The target is a Maestro/Maestro-like HEAT-repeats domain-containing protein from Boreoeutheria.

Target sequence: MFRCVHFWGWRSLESSSGQGHTKTDKEMTVFQTSMCSILTQKKPAVLYGFFLETMSYVKNDLLRIRIAACKLAGIIVKQLSVHYLKKLDWPALRNSLQELQLDSDPGVRKAALETLKVLDSCSQHWQLALGLP

Starting minibinder: SDEEKKELIEILDEFLDAFKKAVKKAKKNGEDDKAVSKFLKIMAKIILNVLEELDDGKEDSSDDILLKVLEKIFKKFFL

All structures and binding effects here come from prediction, and none from measurement.

## Candidate 1: L67→K

In the starting design, our first running best, binder L67 on helix 3 rests against target F50. The L67→K variant is predicted to be a worse binder than the running best. No reliable docking emerges, probably because a charged lysine is a poor partner for that aromatic ring.

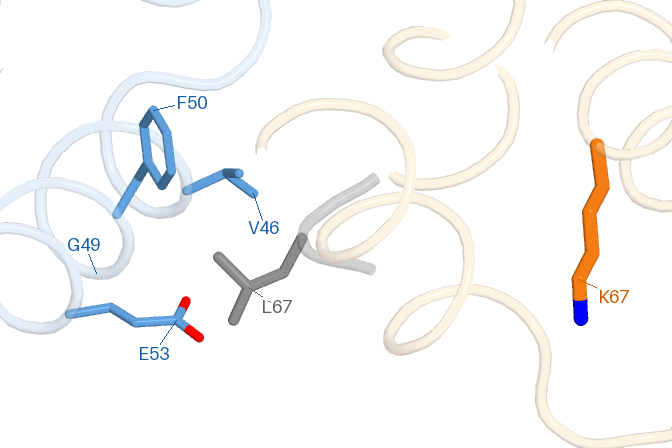
L67→K overlaid on the earlier pose near target V46, G49, F50 and E53, with the old side chain gray, the new one orange and target residues blue. These views use one predicted model apiece and draw its polar contacts as dashes; the text goes by what most predictions agree on, which may be fewer bonds.

## Candidate 2: F74→Y

Binder F74, on helix 3, sits among target F50, Y57, A69 and L72. The predicted affinity with F74→Y trails that of the running best by a wide margin. The binding mode becomes uncertain. Tyrosine adds only a hydroxyl, so this largely nonpolar pocket may lack the room or the hydrogen-bond partner it needs.

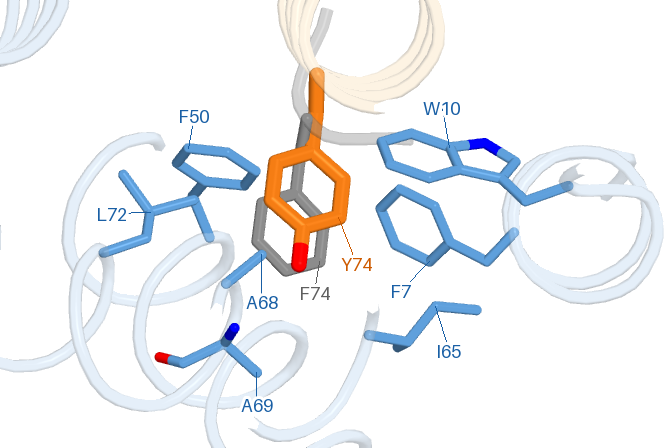
F74→Y with target residues including F50, I65, A68, A69 and L72.

## Candidate 3: E71→Q

Binder E71, on helix 3, touches target E53, putting like charges close together. Binding-wise, the E71→Q variant is predicted to be impaired. The binder docks differently, and Q71 has no lasting target contact. Removing a repulsion ought to help, but the glutamate may be contributing to the original placement.

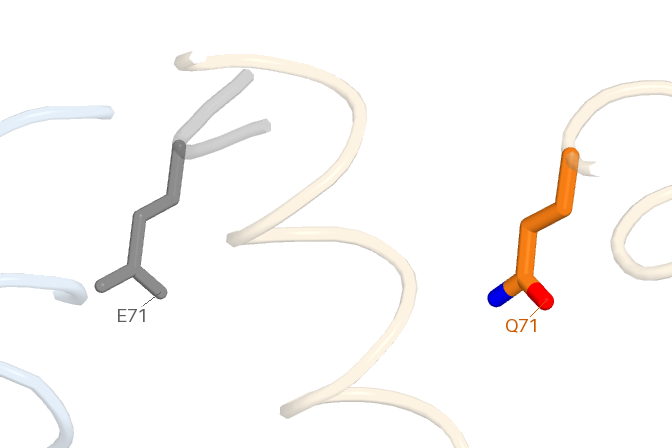
E71→Q with the old binder overlaid on the new pose and no target residue near enough to draw.

## Candidate 4: L79→D

Binder L79, the last residue after helix 3, leans on target I65. With L79→D, modelled binding goes down sharply, and the complex has no dependable arrangement. Aspartate likely gives up the hydrophobic contact while adding negative charge beside the terminal carboxylate.

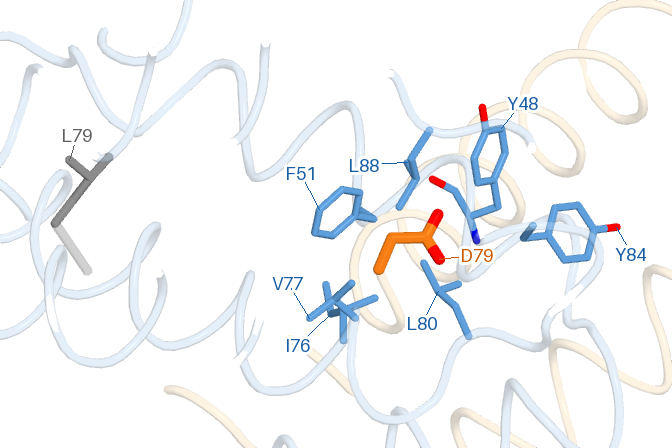
L79→D overlaid on the earlier pose, with target Y48, F51, I76 and L80 among the residues drawn.

## Candidate 5: E7→Q

Binder E7, on helix 1, forms a salt bridge with target K43. With E7→Q, predicted binding comes out much weaker than for the running best. The binder cannot be placed with confidence. Glutamine is nearly the same shape as glutamate, which points to the negative charge as the important feature.

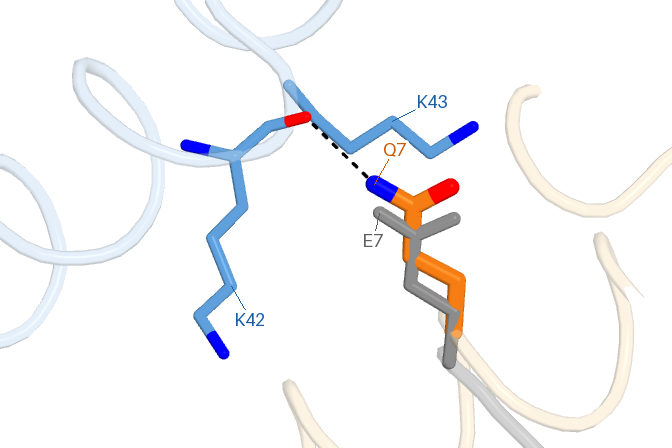
E7→Q with target K42 and K43.

## Candidate 6: L79→Y

This substitution puts an aromatic ring where binder L79 meets target I65. Against the running best, L79→Y likely loses heavily on predicted binding, and the docking is again unresolved. With both aspartate and tyrosine faring badly, the site seems to prefer a moderately sized aliphatic side chain.

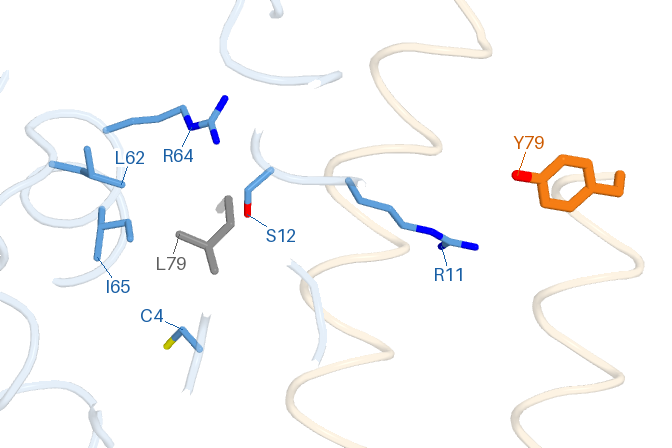
L79→Y overlaid on the earlier pose near target L62, R64 and I65.

## Candidate 7: F15→G

Binder F15, on helix 1, covers target M35, I38 and L39. The F15→G variant is computed to be a far worse binder than the running best, with no well-defined complex. Glycine presumably leaves that hydrophobic patch uncovered, and its flexibility may also destabilize the helix.

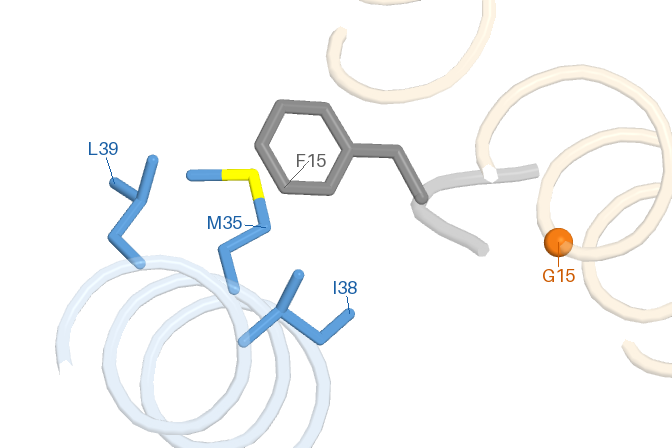
F15→G overlaid on the earlier pose beside target M35, I38 and L39.

## Candidate 8: E14→W, A26→Q, M43→V, F77→M

On binder helix 1, E14 touches target I38 and pairs with target K42, while A26 meets target E27. Binder M43 (helix 2) and F77 (helix 3) contact target F31 and M28, respectively. The expected affinity of this combination falls far below that of the running best. No trustworthy pose results. The sacrificed salt bridge is one suspect, but the substitutions cannot be judged separately.

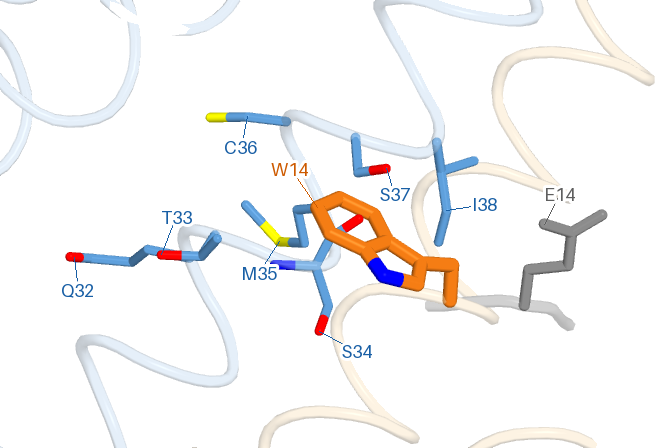
E14→W overlaid on the earlier pose near target S34, M35, S37 and I38.

## Candidate 9: K75→H

Binder K75, on helix 3, only grazes target Y57. Modelled binding improves with K75→H, and this variant becomes the running best. H75 makes no persistent target contact in this prediction, so the contacts leave the gain unexplained.

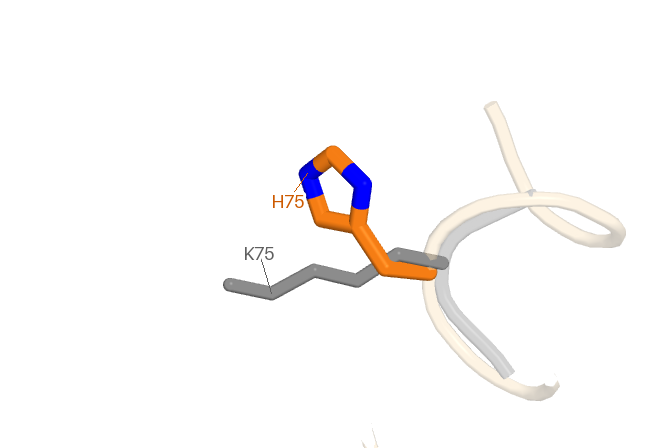
K75→H with the old binder overlaid on the new pose and no target residue within drawing range.

## Candidate 10: N29→W

Binder N29, at the end of helix 1, lies against target K23. With N29→W, predicted binding drops steeply, and the binder's position is left in doubt. A bulky indole may be hard to accommodate at this polar edge of the interface.

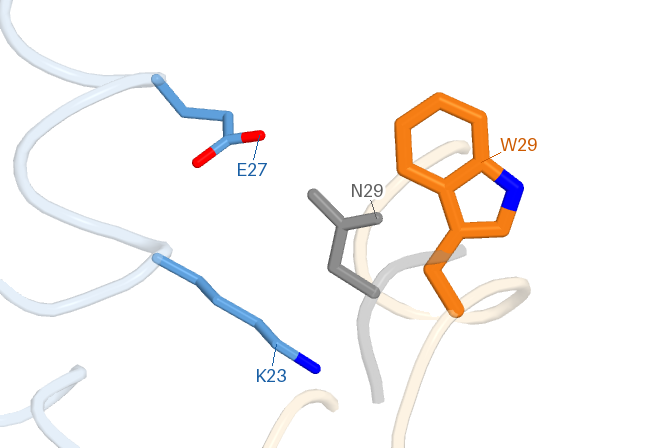
N29→W overlaid on the earlier pose near target K23 and E27.

## Candidate 11: L70→Q

Binder L70, on helix 3, nestles among target M35, L39 and F50. With L70→Q, computed binding comes out far weaker than for the running best. No convincing complex forms. The likely cost is burying an amide among side chains that cannot satisfy its hydrogen bonds.

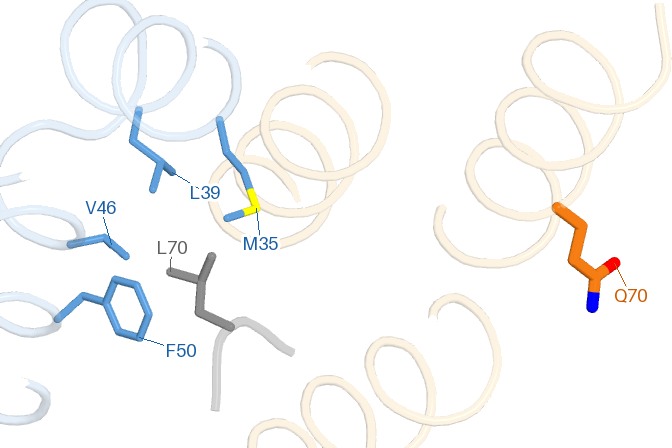
L70→Q overlaid on the earlier pose with target M35, L39, V46 and F50.

## Candidate 12: F39→L

Binder F39, on helix 2, brushes target C4 and V5. Against the running best, F39→L likely loses by a lot on predicted binding. The docking becomes unreliable, and such faint original contacts do not explain so large an effect.

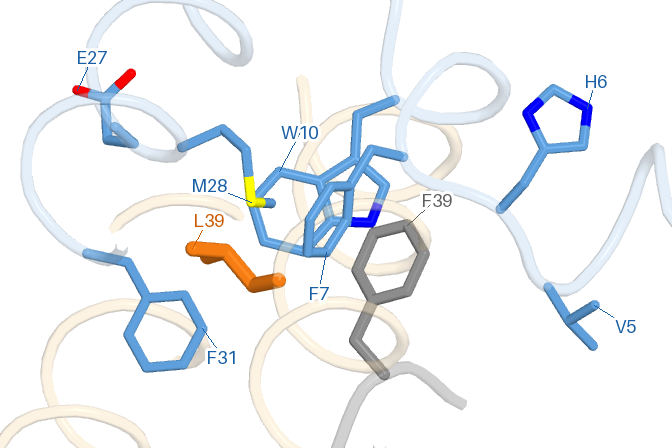
F39→L overlaid on the earlier pose, with target V5, F7, M28 and F31 among the residues drawn.

## Candidate 13: F77→I

In the running best, binder F77 on helix 3 has no consistent target contact. The F77→I variant is predicted to be a much worse binder. I77 lightly touches target M28 and F31, but the pose shifts, separating binder N29 from target K23 and binder M43 from target F31. The damage may therefore come from repositioning the binder as a whole.

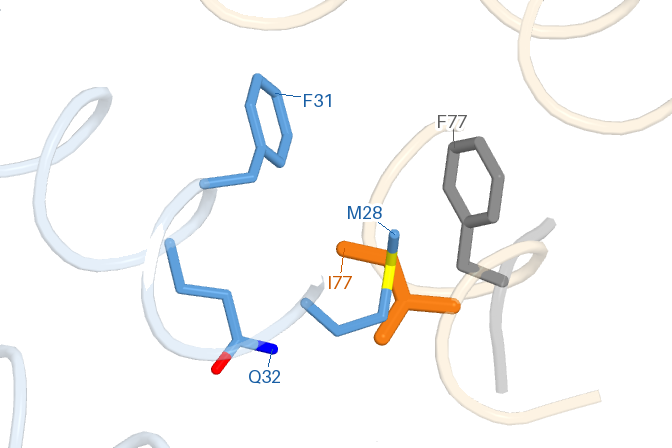
F77→I near target M28, F31 and Q32, with the old binder overlaid on the new pose.

## Candidate 14: F39→K

Here lysine replaces binder F39 and its faint contacts with target C4 and V5. The predicted affinity conferred by F39→K exceeds that of the running best, so the substitution is carried forward alongside H75.

K39 hydrogen-bonds to target T24. The pose shifts, bringing binder F19 against target M28 and taking binder N29 off target K23. Since leucine fared badly here, the benefit plausibly comes from lysine's reach and polar tip rather than from simply removing the ring.

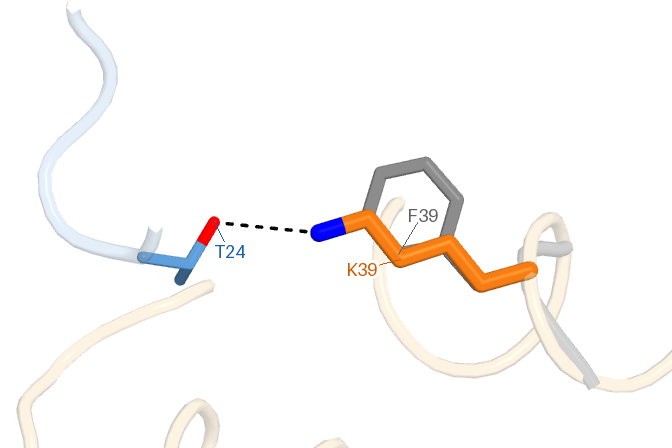
F39→K and target T24, with the old binder overlaid on the new pose.

## Candidate 15: A22→V

Binder A22, on helix 1, just reaches target E27 and F31. Binding-wise, A22→V is predicted to leave things about unchanged, and the running best stays. V22 fits against target E27, M28, V30 and F31. The extra contact may be offset by valine's poorer helix propensity.

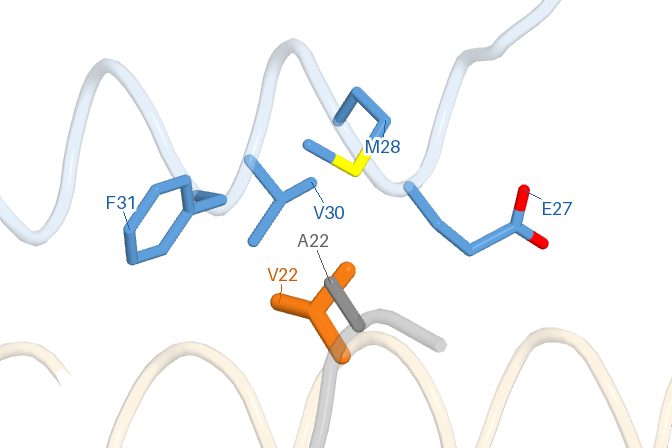
A22→V with target E27, M28, V30 and F31.

## Candidate 16: A18→Q, A22→K, L67→W, F74→Y

On binder helix 1, A18 contacts target F31, and A22 skims target E27 and F31. On helix 3, L67 meets target F50, and F74 now lies against target W8, A68 and L72. With these substitutions together, modelled binding goes down.

The pose shifts: Q18 grazes target S34 and S37, and K22 meets target V30. W67 spreads across target F2, F7, M35, L39, V46 and F50, while Y74 moves to target F7, W8, M28 and F31. Binder E7 and I11 both lose target K43, and binder F15 trades target L39 for F31 and S34. The new packing apparently cannot repay those losses, though no single substitution can be blamed.

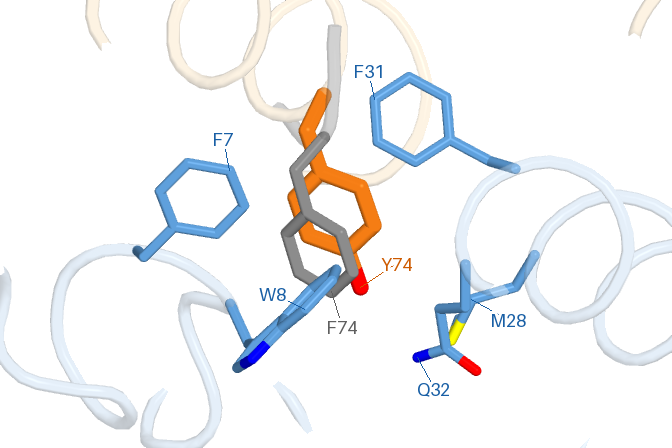
F74→Y near target F7, W8, M28, F31 and Q32, with the old binder overlaid on the new pose.

## Candidate 17: I11→R

Binder I11, on helix 1, lies along target K42 and K43. With I11→R, expected binding comes out much weaker than for the running best, and no clear pose is found. Isoleucine can sit against the lysines' hydrocarbon stems, whereas arginine probably repels their positive tips.

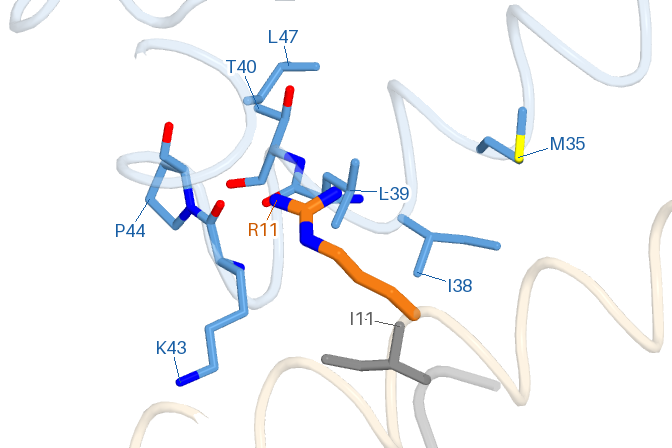
I11→R overlaid on the earlier pose near target I38, L39 and K43.

## Candidate 18: E7→V, L66→E, I73→F, F78→Y

Binder E7 pairs with target K43. On helix 3, L66 contacts target L39, K43 and V46, I73 meets target F31 and M35, and F78 meets target M28, F31 and Q32. Against the running best, this set likely loses badly on predicted binding. The binding mode is indeterminate. Removing E7's charge was already costly in candidate 5, and E66 brings charge to a mostly greasy patch, but the individual effects are unknown.

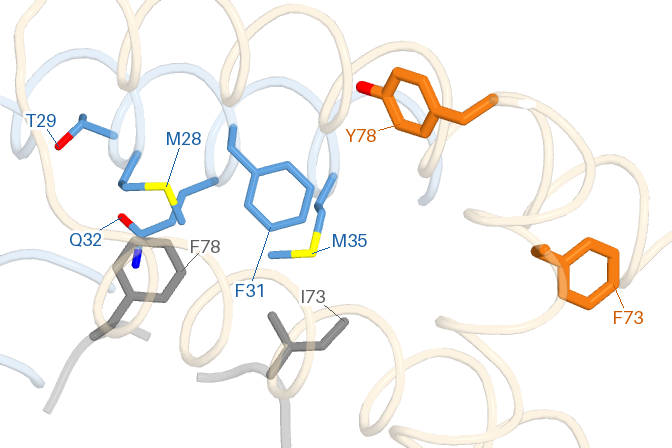
F78→Y and I73→F overlaid on the earlier pose near target M28, F31, Q32 and M35.

## Candidate 19: A35→E, V36→L, H75→K, F77→V

Binder A35 and V36, on helix 2, have no regular target contacts. On helix 3, H75 now touches target W8, and F77 touches target M28. This variant is predicted to be a better binder than the running best and takes its place.

E35 stays clear of the target, L36 brushes target T24, E27 and M28, the restored K75 rests on target Y57, and V77 grazes target M28. In the shifted pose, binder E31 reaches target K23, and binder S62 hydrogen-bonds to target K43. Better overall seating may be responsible, with no substitution individually credited. Reversing K75→H within an improved design suggests that its earlier benefit depended on context.

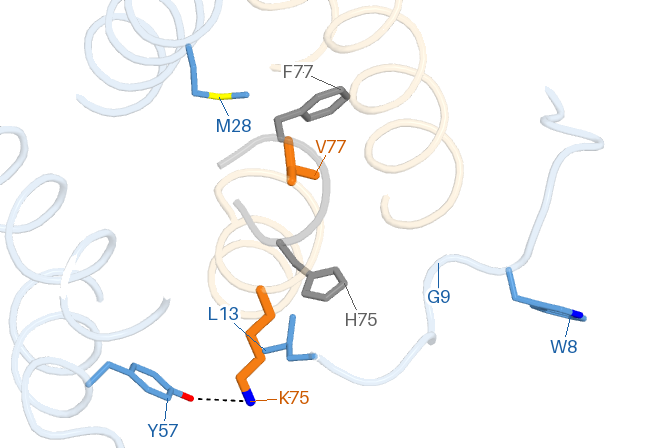
H75→K and F77→V with target W8, M28 and Y57 among the residues drawn.

## The overall best and what the target wants

Candidate 19 is the overall best and is predicted to bind far better than the starting design. It carries A35→E, V36→L, F39→K and F77→V.

Final sequence: SDEEKKELIEILDEFLDAFKKAVKKAKKNGEDDKELSKKLKIMAKIILNVLEELDDGKEDSSDDILLKVLEKIFKKVFL

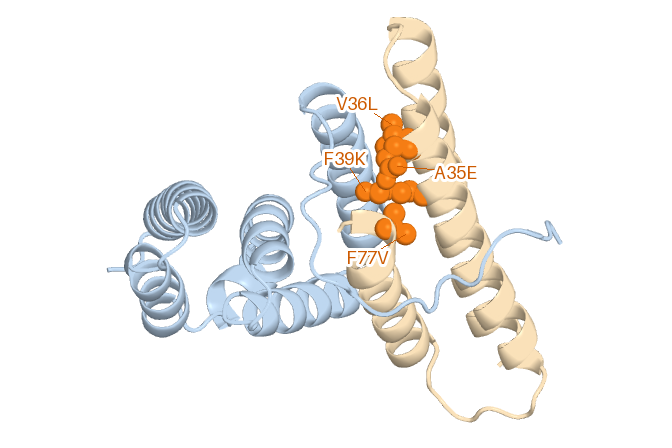
The final complex, with the target pale blue, the binder pale orange and side chains that differ from the start as orange spheres.

The predictions favor hydrophobic coverage of the target's helices. Binder F15 and L70 cover target M35 and L39, L67 meets target F50, F74 fills the site by target A68, A69 and L72, and L79 sits on target I65. Single substitutions support keeping phenylalanine at binder 15 and 74 and leucine at 67, 70 and 79. Binder F19, M43, L66 and F78 add nonpolar contacts, with less direct evidence for their importance.

Around target K42 and K43, the predictions favor acidic partners flanking an aliphatic I11. Binder E7 has the clearest support, with E14 and D63 also forming salt bridges. Binder E71 is worth keeping despite nearby target E53, and it hydrogen-bonds to target Y57 in the final model. Lysine is favored at binder 39, although its hydrogen bond to target T24 is not evident in the final complex.

The predictions disfavor polar or charged groups in the hydrophobic patches, glycine at binder 15, arginine at 11, tryptophan at 29, and added packing that pulls the binder away from target K43.